# Tuning a nanobody against a Rhodopseudomonas ABM domain protein

The target is an ABM domain-containing protein from Rhodopseudomonas.

Target sequence: METDQARAIHLKLRCRGPDGQDLIDYLREAAPFYQELPGVTIRLLRNVERPGEFVEIVEYATREAFDADQIRIAEDQQMLKLLGRWRALLTDPPVVEHYEDISTSIG

Starting nanobody, numbered sequentially along the chain: QVQLVESGGGLVQAGDSLRLSCAASGLTSRIFEMGWFRQAPGREREFVASIYVSSGNAYGTDSVKGRFAISRDNAKNTMYLQMNSLKPEDTAVYYCAATAKDEDGNYEAYWGQGTQVTVSS

Predicted starting complex, target first:
Amino acid sequence: METDQARAIHLKLRCRGPDGQDLIDYLREAAPFYQELPGVTIRLLRNVERPGEFVEIVEYATREAFDADQIRIAEDQQMLKLLGRWRALLTDPPVVEHYEDISTSIG
Amino acid sequence: QVQLVESGGGLVQAGDSLRLSCAASGLTSRIFEMGWFRQAPGREREFVASIYVSSGNAYGTDSVKGRFAISRDNAKNTMYLQMNSLKPEDTAVYYCAATAKDEDGNYEAYWGQGTQVTVSS
């Protein structure tokens, strides 16, 4: 309870096409589905110098939300379809970084 | 670190089959996903297929569905791409790729050197 730590996953993505519009269009459709799982929020950052490169950020309000999403990623049939479409937008495997949110440590 | 070595490419006729292999070595226990990308001359590199190590879930791009199958032998740390009903448009350099946790704890992409597949009509 008090030990539940907010988490974030950063997915560094290199997308096909000159500006990665297909990823933006994909997430417009997919992010609502992702966020149906309580405690999951999606953010998308575009690299200003290389516009086909993005950081997709998946924020988890609690460890339980993270754990539930790991199950969904592995087992949910709609999620499996979406992840296949997502992979097809990439020119490289995603680079993945895991973070815990320690913002309370700085006030 | 993870090293990836592809094999199995070559020159074939339209309608033929080929099986590509990708042998992984090094810190292979840290691999989460392996896959194939391809690049034809003058085109952007494109995703072909991938497989999660832990679940065995596989993904494939629409243009190869029904013709290509990805699989993995966990004991040998080797991934395969079975390519059936090959077409001239499948001509490309095929790259094995993996996502794995490196020695510093970051998740990074690793690439093989590529293997040429040429499909003549």
């Amino acid at each position: 309870m008090e030990t539940d730590q907010a988490r974030a996953i950063h997915l560094k993505l290199r997308c096909r096409g000159p500006d990665g519009q297909d990823l933006i269009d994909y997430l417009r459709e997919a992010a609502p589905f992702y966020q149906e799982l309580p405690g999951v929020t999606i953010r998308l950052l575009r690299n200003v110098e290389r516009p086909g490169e993005f950081v997709e950020i998946v924020e988890y309000a609690t460890r339980e939300a993270f754990d539930a999403d790991q199950i969904r990623i592995a087992e949910d049939q709609q999620m499996l379809k979406l992840l296949g479409r997502w992979r097809a937008l990439l020119t490289d495997p995603p680079v993945v970084e895991h973070y815990e949110d320690i913002s309370t440590s700085i006030g | 670190q993870v090293q990836l070595v592809e094999s199995g490419g070559g020159l074939v006729q339209a309608g033929d089959s080929l099986r590509l292999s990708c042998a992984a070595s090094g810190l292979t226990s840290r691999i989460f996903e392996m896959g194939w990308f391809r690049q034809a001359p003058g085109r952007e590199r494109e995703f072909v297929a991938s497989i999660y190590v832990s679940s065995g879930n596989a993904y494939g791009t629409d243009s190869v569905k029904g013709r290509f199958a990805i699989s993995r032998d966990n004991a040998k740390n080797t991934m395969y791409l079975q390519m059936n009903s090959l077409k001239p448009e499948d001509t490309a350099v095929y790259y094995c790729a993996a996502t794995a946790k490196d020695e510093d704890g970051n998740y990074e992409a690793y690439w093989g050197q590529g293997t040429q597949v040429t499909v003549s009509s």

All structures here are predicted, and every effect comes from a computed score for the modelled interface rather than from a measurement.

## Design 1: Ser50Arg/Tyr107Met

In the binder's CDR2, Ser50 hydrogen-bonds to target Arg87. In CDR3, Tyr107 lies against target Val96 and His98 and forms a backbone-to-backbone hydrogen bond with Val96.

Changing them to arginine and methionine ranks worse, so the starting design stays. The nanobody docks differently, with Arg50 bonding to target Gln70 and Met107 meeting Leu83 and Gly84. Placing a positive charge beside Arg87 may be what unsettles the original arrangement.

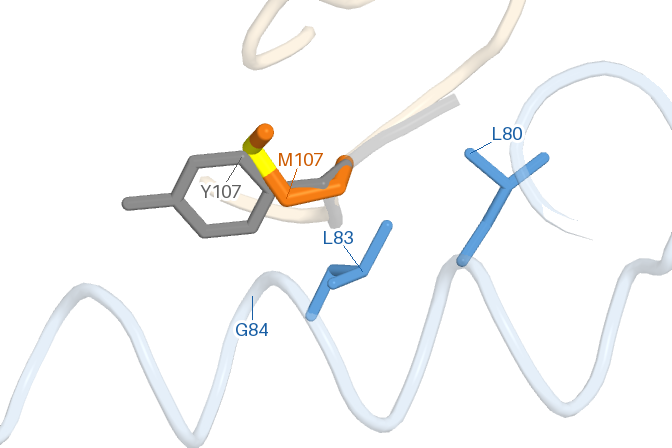
Tyr107Met near Leu80, Leu83 and Gly84, with the old binder overlaid on the new pose; old side chains are gray, new ones orange and target residues blue. Here and below, any dashes link polar atoms that lie close in one sampled model; the description keeps to bonds found in a majority of the models.

## Design 2: Tyr52Trp/Tyr107Trp

Two binder tyrosines become tryptophans: CDR2's Tyr52, which leans on and hydrogen-bonds to target Arg87, and Tyr107, beside target Val96.

The pair is predicted to be harmless but no gain, and is not kept. Both larger rings retain their neighbors while the two hydrogen bonds disappear. Perhaps added surface makes up for those bonds, or neither is essential.

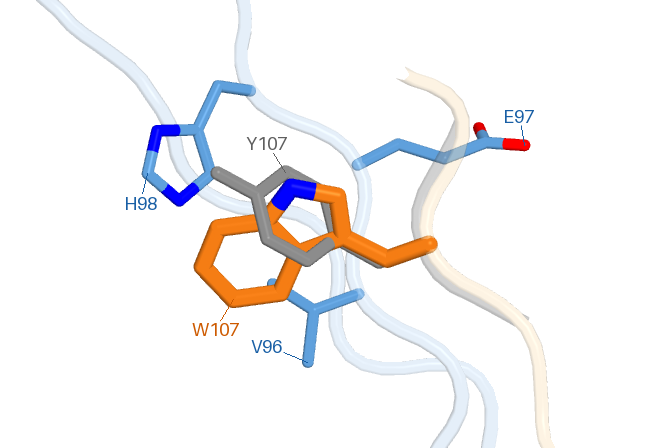
Tyr107Trp beside target Val96, Glu97 and His98.

## Design 3: Glu33Lys/Tyr52Phe

Glu33, in the binder's CDR1, forms a salt bridge with target Arg87. This design reverses its charge and removes the hydroxyl from Tyr52, another Arg87 partner.

The calculation strongly disfavors the result, and it is dropped. No reliable docking emerges, so there are no new contacts to read. Turning attraction to Arg87 into repulsion is the likelier cause, though the two changes are not separated.

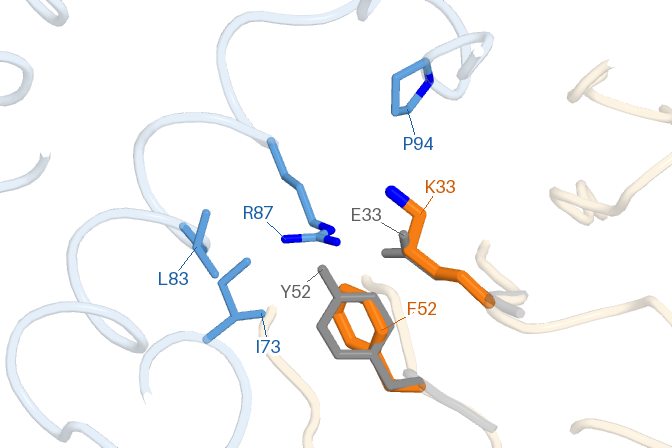
Tyr52Phe and Glu33Lys overlaid on the earlier pose, with target Ile73, Leu83, Arg87 and Pro94.

## Design 4: Glu33Gln/Asn57Ile/Tyr59His/Tyr107Leu

Alongside Glu33 and Tyr107, two CDR2 residues change. Asn57 hydrogen-bonds to the backbone of target Ala74 and touches Leu80, while Tyr59 covers Leu80, Leu83, Gly84 and Arg87 on a target helix.

This design is far inferior by the score and is set aside. Again the model cannot place the binder with confidence. Losing the salt bridge and shrinking the ring at 59 could both contribute.

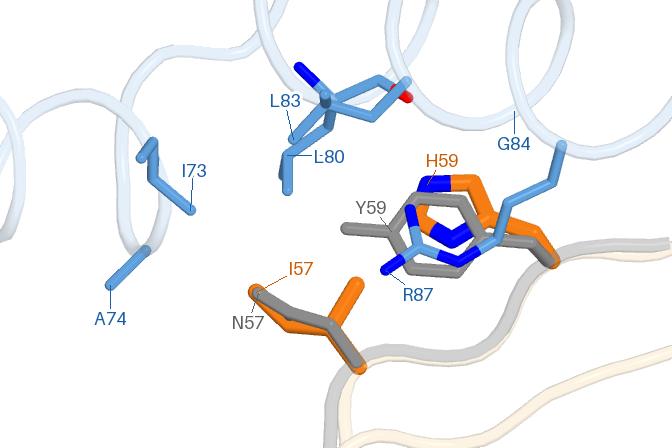
Tyr59His and Asn57Ile overlaid on the earlier pose, with target Ile73, Ala74, Leu80, Leu83, Gly84 and Arg87.

## Design 5: Asn57Asp/Thr99Ser

Binder Asn57, next to target Ala74 and Leu80, gains a negative charge. CDR3's Thr99, which only grazes target Pro93 and Pro94, loses a methyl group.

Together they are predicted to impair binding, leaving the start in place. Ser99 grazes the same prolines, but Asp57 makes no lasting contact. A carboxylate probably suits neither the greasy Leu80 nor a nearby backbone carbonyl.

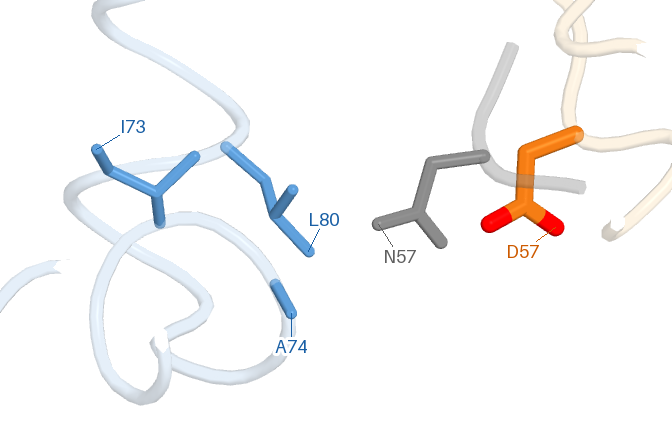
Asn57Asp near target Ile73, Ala74 and Leu80.

## Design 6: Tyr59Ser/Tyr107Phe

Here the binder's helix-covering Tyr59 shrinks to serine, and Tyr107, against target Val96 and His98, loses its hydroxyl.

The design ranks worse and is not adopted. Phe107 keeps the tyrosine's contacts, whereas Ser59 only brushes Gly84. Binder Glu46 gains a salt bridge with target Arg16, although binder Arg43 also approaches that like charge. Uncovering the helix is the most plausible cost.

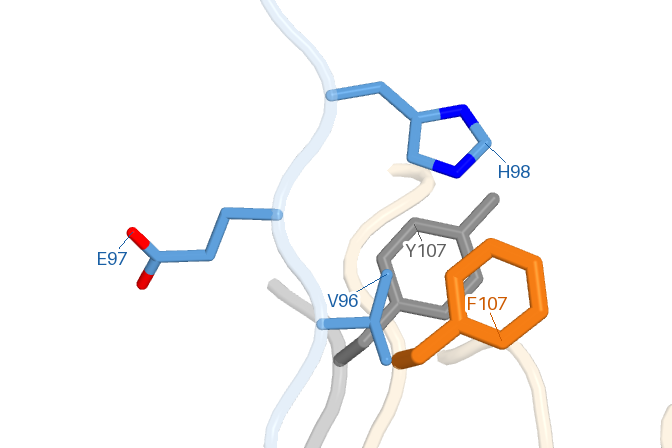
Tyr107Phe beside target Val96, Glu97 and His98.

## Design 7: Asp104Ser/Tyr107Lys

Both changes fall in the binder's CDR3. Asp104 has no persistent target contact, and Tyr107 sits along the target strand carrying Val96 and His98.

The calculation strongly favors this pair, which becomes the best design so far. Lys107 keeps its backbone bond and contact with Val96 but leaves His98, which Ser104 now brushes. Between them, binder Gly105 and Asn106 gain hydrogen bonds to His98, and Asn106 rests against Glu97. A slimmer residue at 107 and less negative charge near Glu97 may let the loop settle along the strand.

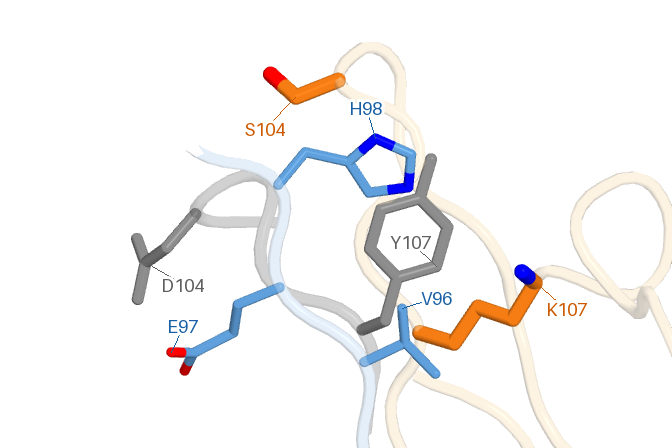
Tyr107Lys and Asp104Ser with target Val96, Glu97 and His98.

## Design 8: Ser55Thr/Asn57Ile

In the binder's CDR2, Ser55 makes no regular contact with the target, and Asn57 still bonds to the backbone of target Ala74.

Threonine and isoleucine are predicted to be helpful, and both carry forward. Thr55 remains clear of the target, while Ile57 trades the hydrogen bond for contact with Leu80. A nonpolar side chain plausibly suits that leucine, consistent with the setback in the Asp57 design.

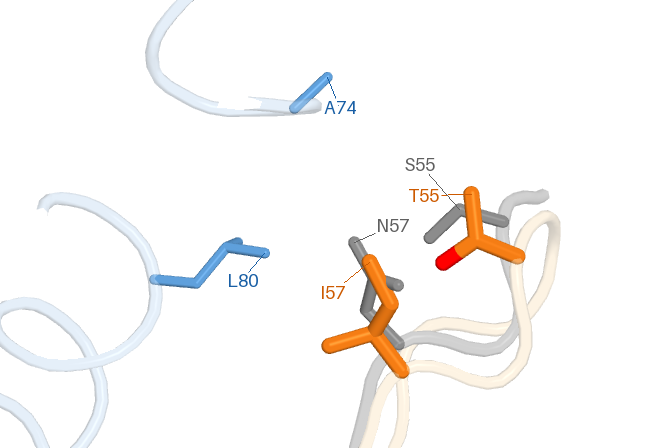
Asn57Ile and Ser55Thr with target Ala74 and Leu80.

## Design 9: Tyr52Asp/Gly105Asn/Lys107Phe/Glu108Ala

Binder Tyr52 engages target Arg87, Gly105 bonds through its backbone to His98, and Lys107 pairs with Val96. Binder Glu108 sits near the like-charged target Glu97.

The four changes are inferior by the score, so design 8 stands. Asp52, Asn105 and Ala108 hold no consistent contacts. Phe107 touches Val96 and Glu97 without the backbone bond, and Asn106 loses its hold on the strand. That loosening probably outweighs a new salt bridge from binder Glu46 to Arg16 and a contact from Ile57 to Ala74.

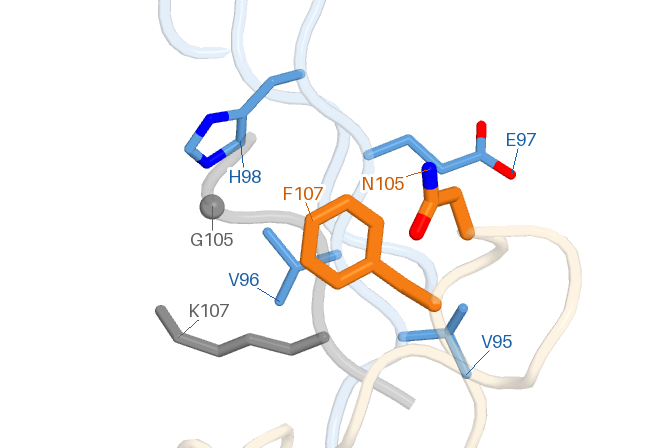
Lys107Phe and Gly105Asn along target Val95, Val96, Glu97 and His98.

## Design 10: Tyr59His/Ser104Asp

Binder Tyr59, now over target Leu83, Gly84 and Arg87, becomes histidine. Ser104, lightly touching target His98, reverts to aspartate.

This ranks much worse and is discarded. His59 keeps the helix contacts, reaches Leu80 and even hydrogen-bonds to Arg87. Asp104, however, drifts off the target, and Gly105 loses its bond to His98. This hints that serine at 104 helps seat the loop, though histidine may carry a cost too.

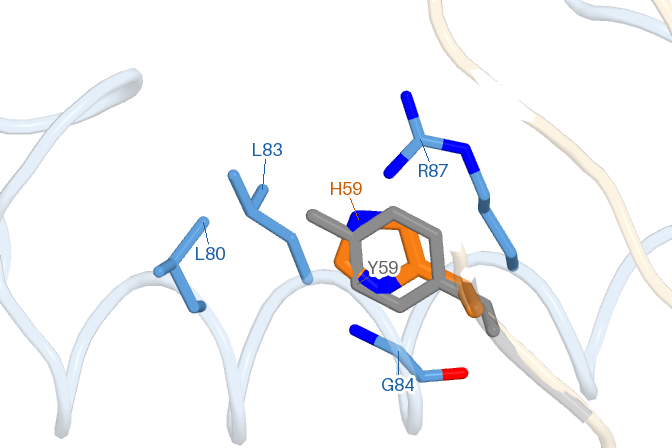
Tyr59His against target Leu80, Leu83, Gly84 and Arg87.

## Design 11: Tyr52Leu/Ala100Val/Glu103Ser/Lys107Leu

Binder Tyr52 contacts target Arg87, and Lys107 pairs with target Val96. CDR3's Ala100 and Glu103 have no stable partners on the target.

The set is predicted to improve binding and becomes the best design so far. Leu107 preserves both the backbone bond and the contact with Val96, a natural neighbor for leucine. Leu52 only skims Arg87, so the tyrosine's hydrogen bond appears dispensable. Val100 and Ser103 stay off the target, and the contacts do not explain the gain.

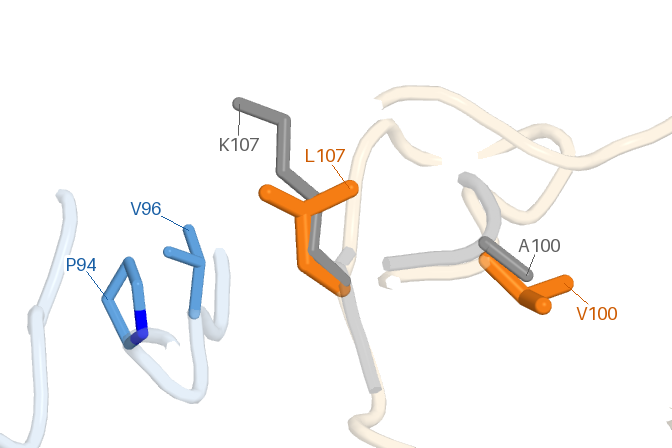
Lys107Leu and Ala100Val with target Pro94 and Val96.

## Design 12: Glu33Asp/Tyr59Gln

This design shortens binder Glu33, the salt-bridge partner of target Arg87, and replaces Tyr59, over Leu83, Gly84 and Arg87, with glutamine.

It is heavily disfavored by the calculation, and design 11 remains. Asp33 keeps the salt bridge, and binder Thr99 gains contact with Pro93. Gln59 hydrogen-bonds to Arg87 and the backbones of Leu80 and Gly84, but no longer covers Leu83. Polar bonds seem a poor substitute for a broad ring, although the shorter acid could share the blame.

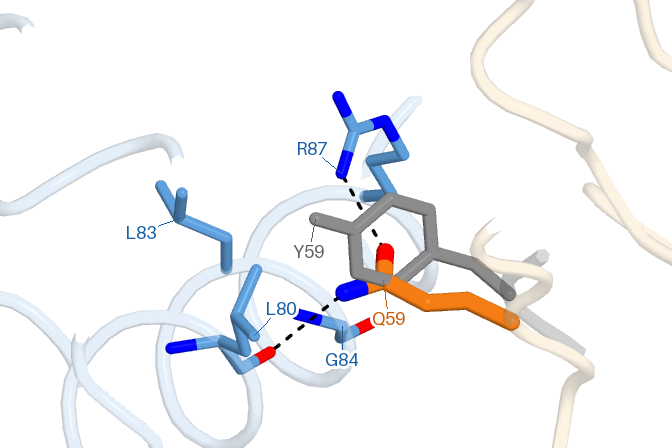
Tyr59Gln with target Leu80, Leu83, Gly84 and Arg87.

## Design 13: Leu52Ser/Ala97Gly/Gly105Leu/Ala109Ser

The binder's Ala97 and Ala109, both in CDR3, rest against target Pro93. Leu52 skims target Arg87, and Gly105 bonds to His98.

These changes are predicted to be harmful and are not kept. Ser52 loses touch with the target, Gly97 hardly reaches Pro93, and Leu105 meets His98 without the backbone bond. Ser109 stays on Pro93, and Thr99 gains contact with Pro93 and Pro94. A looser fit around the proline and the missing bond may both count.

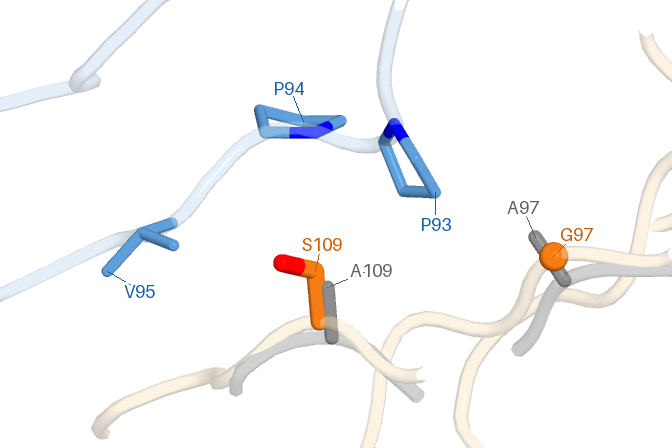
Ala109Ser and Ala97Gly with target Pro93, Pro94 and Val95.

## Design 14: Tyr59Trp/Leu107Met

Binder Tyr59, on the target helix, grows to tryptophan, while Leu107, paired with target Val96, becomes methionine.

The ranking is essentially unchanged, so design 11 stays. Trp59 covers the same three residues and adds a hydrogen bond to the backbone of Leu80. Met107 reproduces leucine's contacts, suggesting that methionine alone did not cause the shift in design 1.

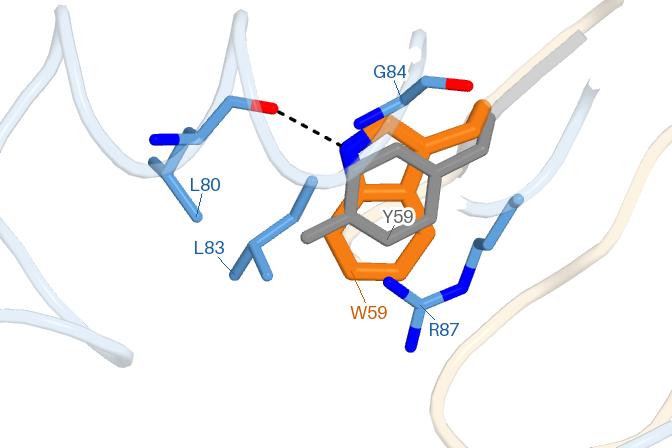
Tyr59Trp against target Leu80, Leu83, Gly84 and Arg87.

## Design 15: Leu52Thr/Ile57Leu/Leu107Trp/Ala109Val

In the binder, Leu52 lightly touches target Arg87, and Ile57 now only grazes Ala74 and Leu80. Leu107 lies against Val96, and Ala109 against Pro93.

The combination is far inferior by the score and is dropped. Thr52 sits clear of the target, but Leu57 meets Leu80, Val109 retains Pro93, and Trp107 adds Pro94 while keeping its backbone bond. The contacts offer no clear explanation. Crowding in CDR3 is possible, though tryptophan was tolerated in design 2.

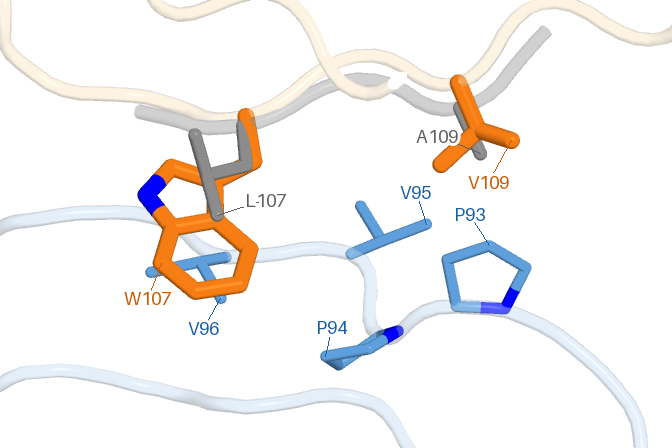
Leu107Trp and Ala109Val with target Pro93, Pro94, Val95 and Val96.

## Design 16: Asn106Tyr/Leu107Tyr

Binder Asn106 rests against target Glu97 and hydrogen-bonds to the backbone of His98, while Leu107 pairs with Val96. Both become tyrosine.

This is predicted to impair binding severely and is not adopted. Tyr107 keeps the Val96 pairing and Tyr106 still touches Glu97, but the bonds from positions 105 and 106 to His98 both vanish. Two adjacent rings may keep the loop from lying snugly along the strand.

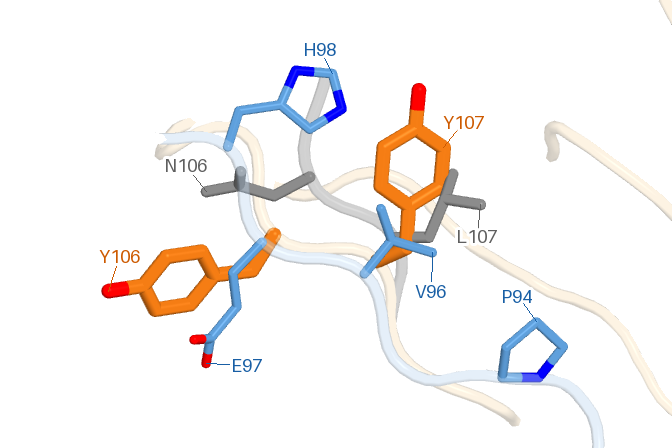
Leu107Tyr and Asn106Tyr with target Pro94, Val96, Glu97 and His98.

## What this target wants from a binder

The best design overall is design 11, which carries Tyr52Leu/Ser55Thr/Asn57Ile/Ala100Val/Glu103Ser/Asp104Ser/Tyr107Leu. It ranks far better than the start, and its interface is predicted with confidence.

Final sequence: QVQLVESGGGLVQAGDSLRLSCAASGLTSRIFEMGWFRQAPGREREFVASILVSTGIAYGTDSVKGRFAISRDNAKNTMYLQMNSLKPEDTAVYYCAATVKDSSGNLEAYWGQGTQVTVSS

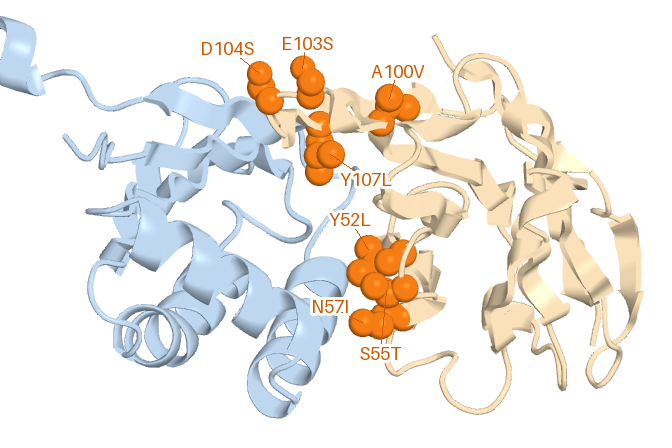
The final complex, with the target pale blue, the binder pale orange and side chains that differ from the start as orange spheres.

On the target's helical face, the predictions favor binder Glu33 opposite Arg87 and a large aromatic at 59, tyrosine or tryptophan, over Leu83 and Gly84. Isoleucine suits position 57, near Leu80, and position 52 can manage without a hydrogen bond.

Along the Val96 to His98 strand, they favor a CDR3 that hydrogen-bonds to the target, using Gly105 and Asn106 with serine at 104. Position 107 pairs through its backbone and accepts varied side chains, with leucine, methionine and lysine appearing in the higher-ranking designs.

Around target Pro93, the favored designs keep small alanines at binder positions 97 and 109. Framework residues, never varied here, complete the site: Phe37 and Trp111 flank Pro93, Arg45 forms a salt bridge with Asp92, Glu44 meets Arg16 and Gly17, and Phe47 lies against Arg87 and Ala88.

The predictions argue against positive charge facing Arg87, aspartate at 57 or 104, smaller polar residues at 59, and changes that break the bonds to His98. Since every change came with others, these preferences are inferences from patterns across the designs.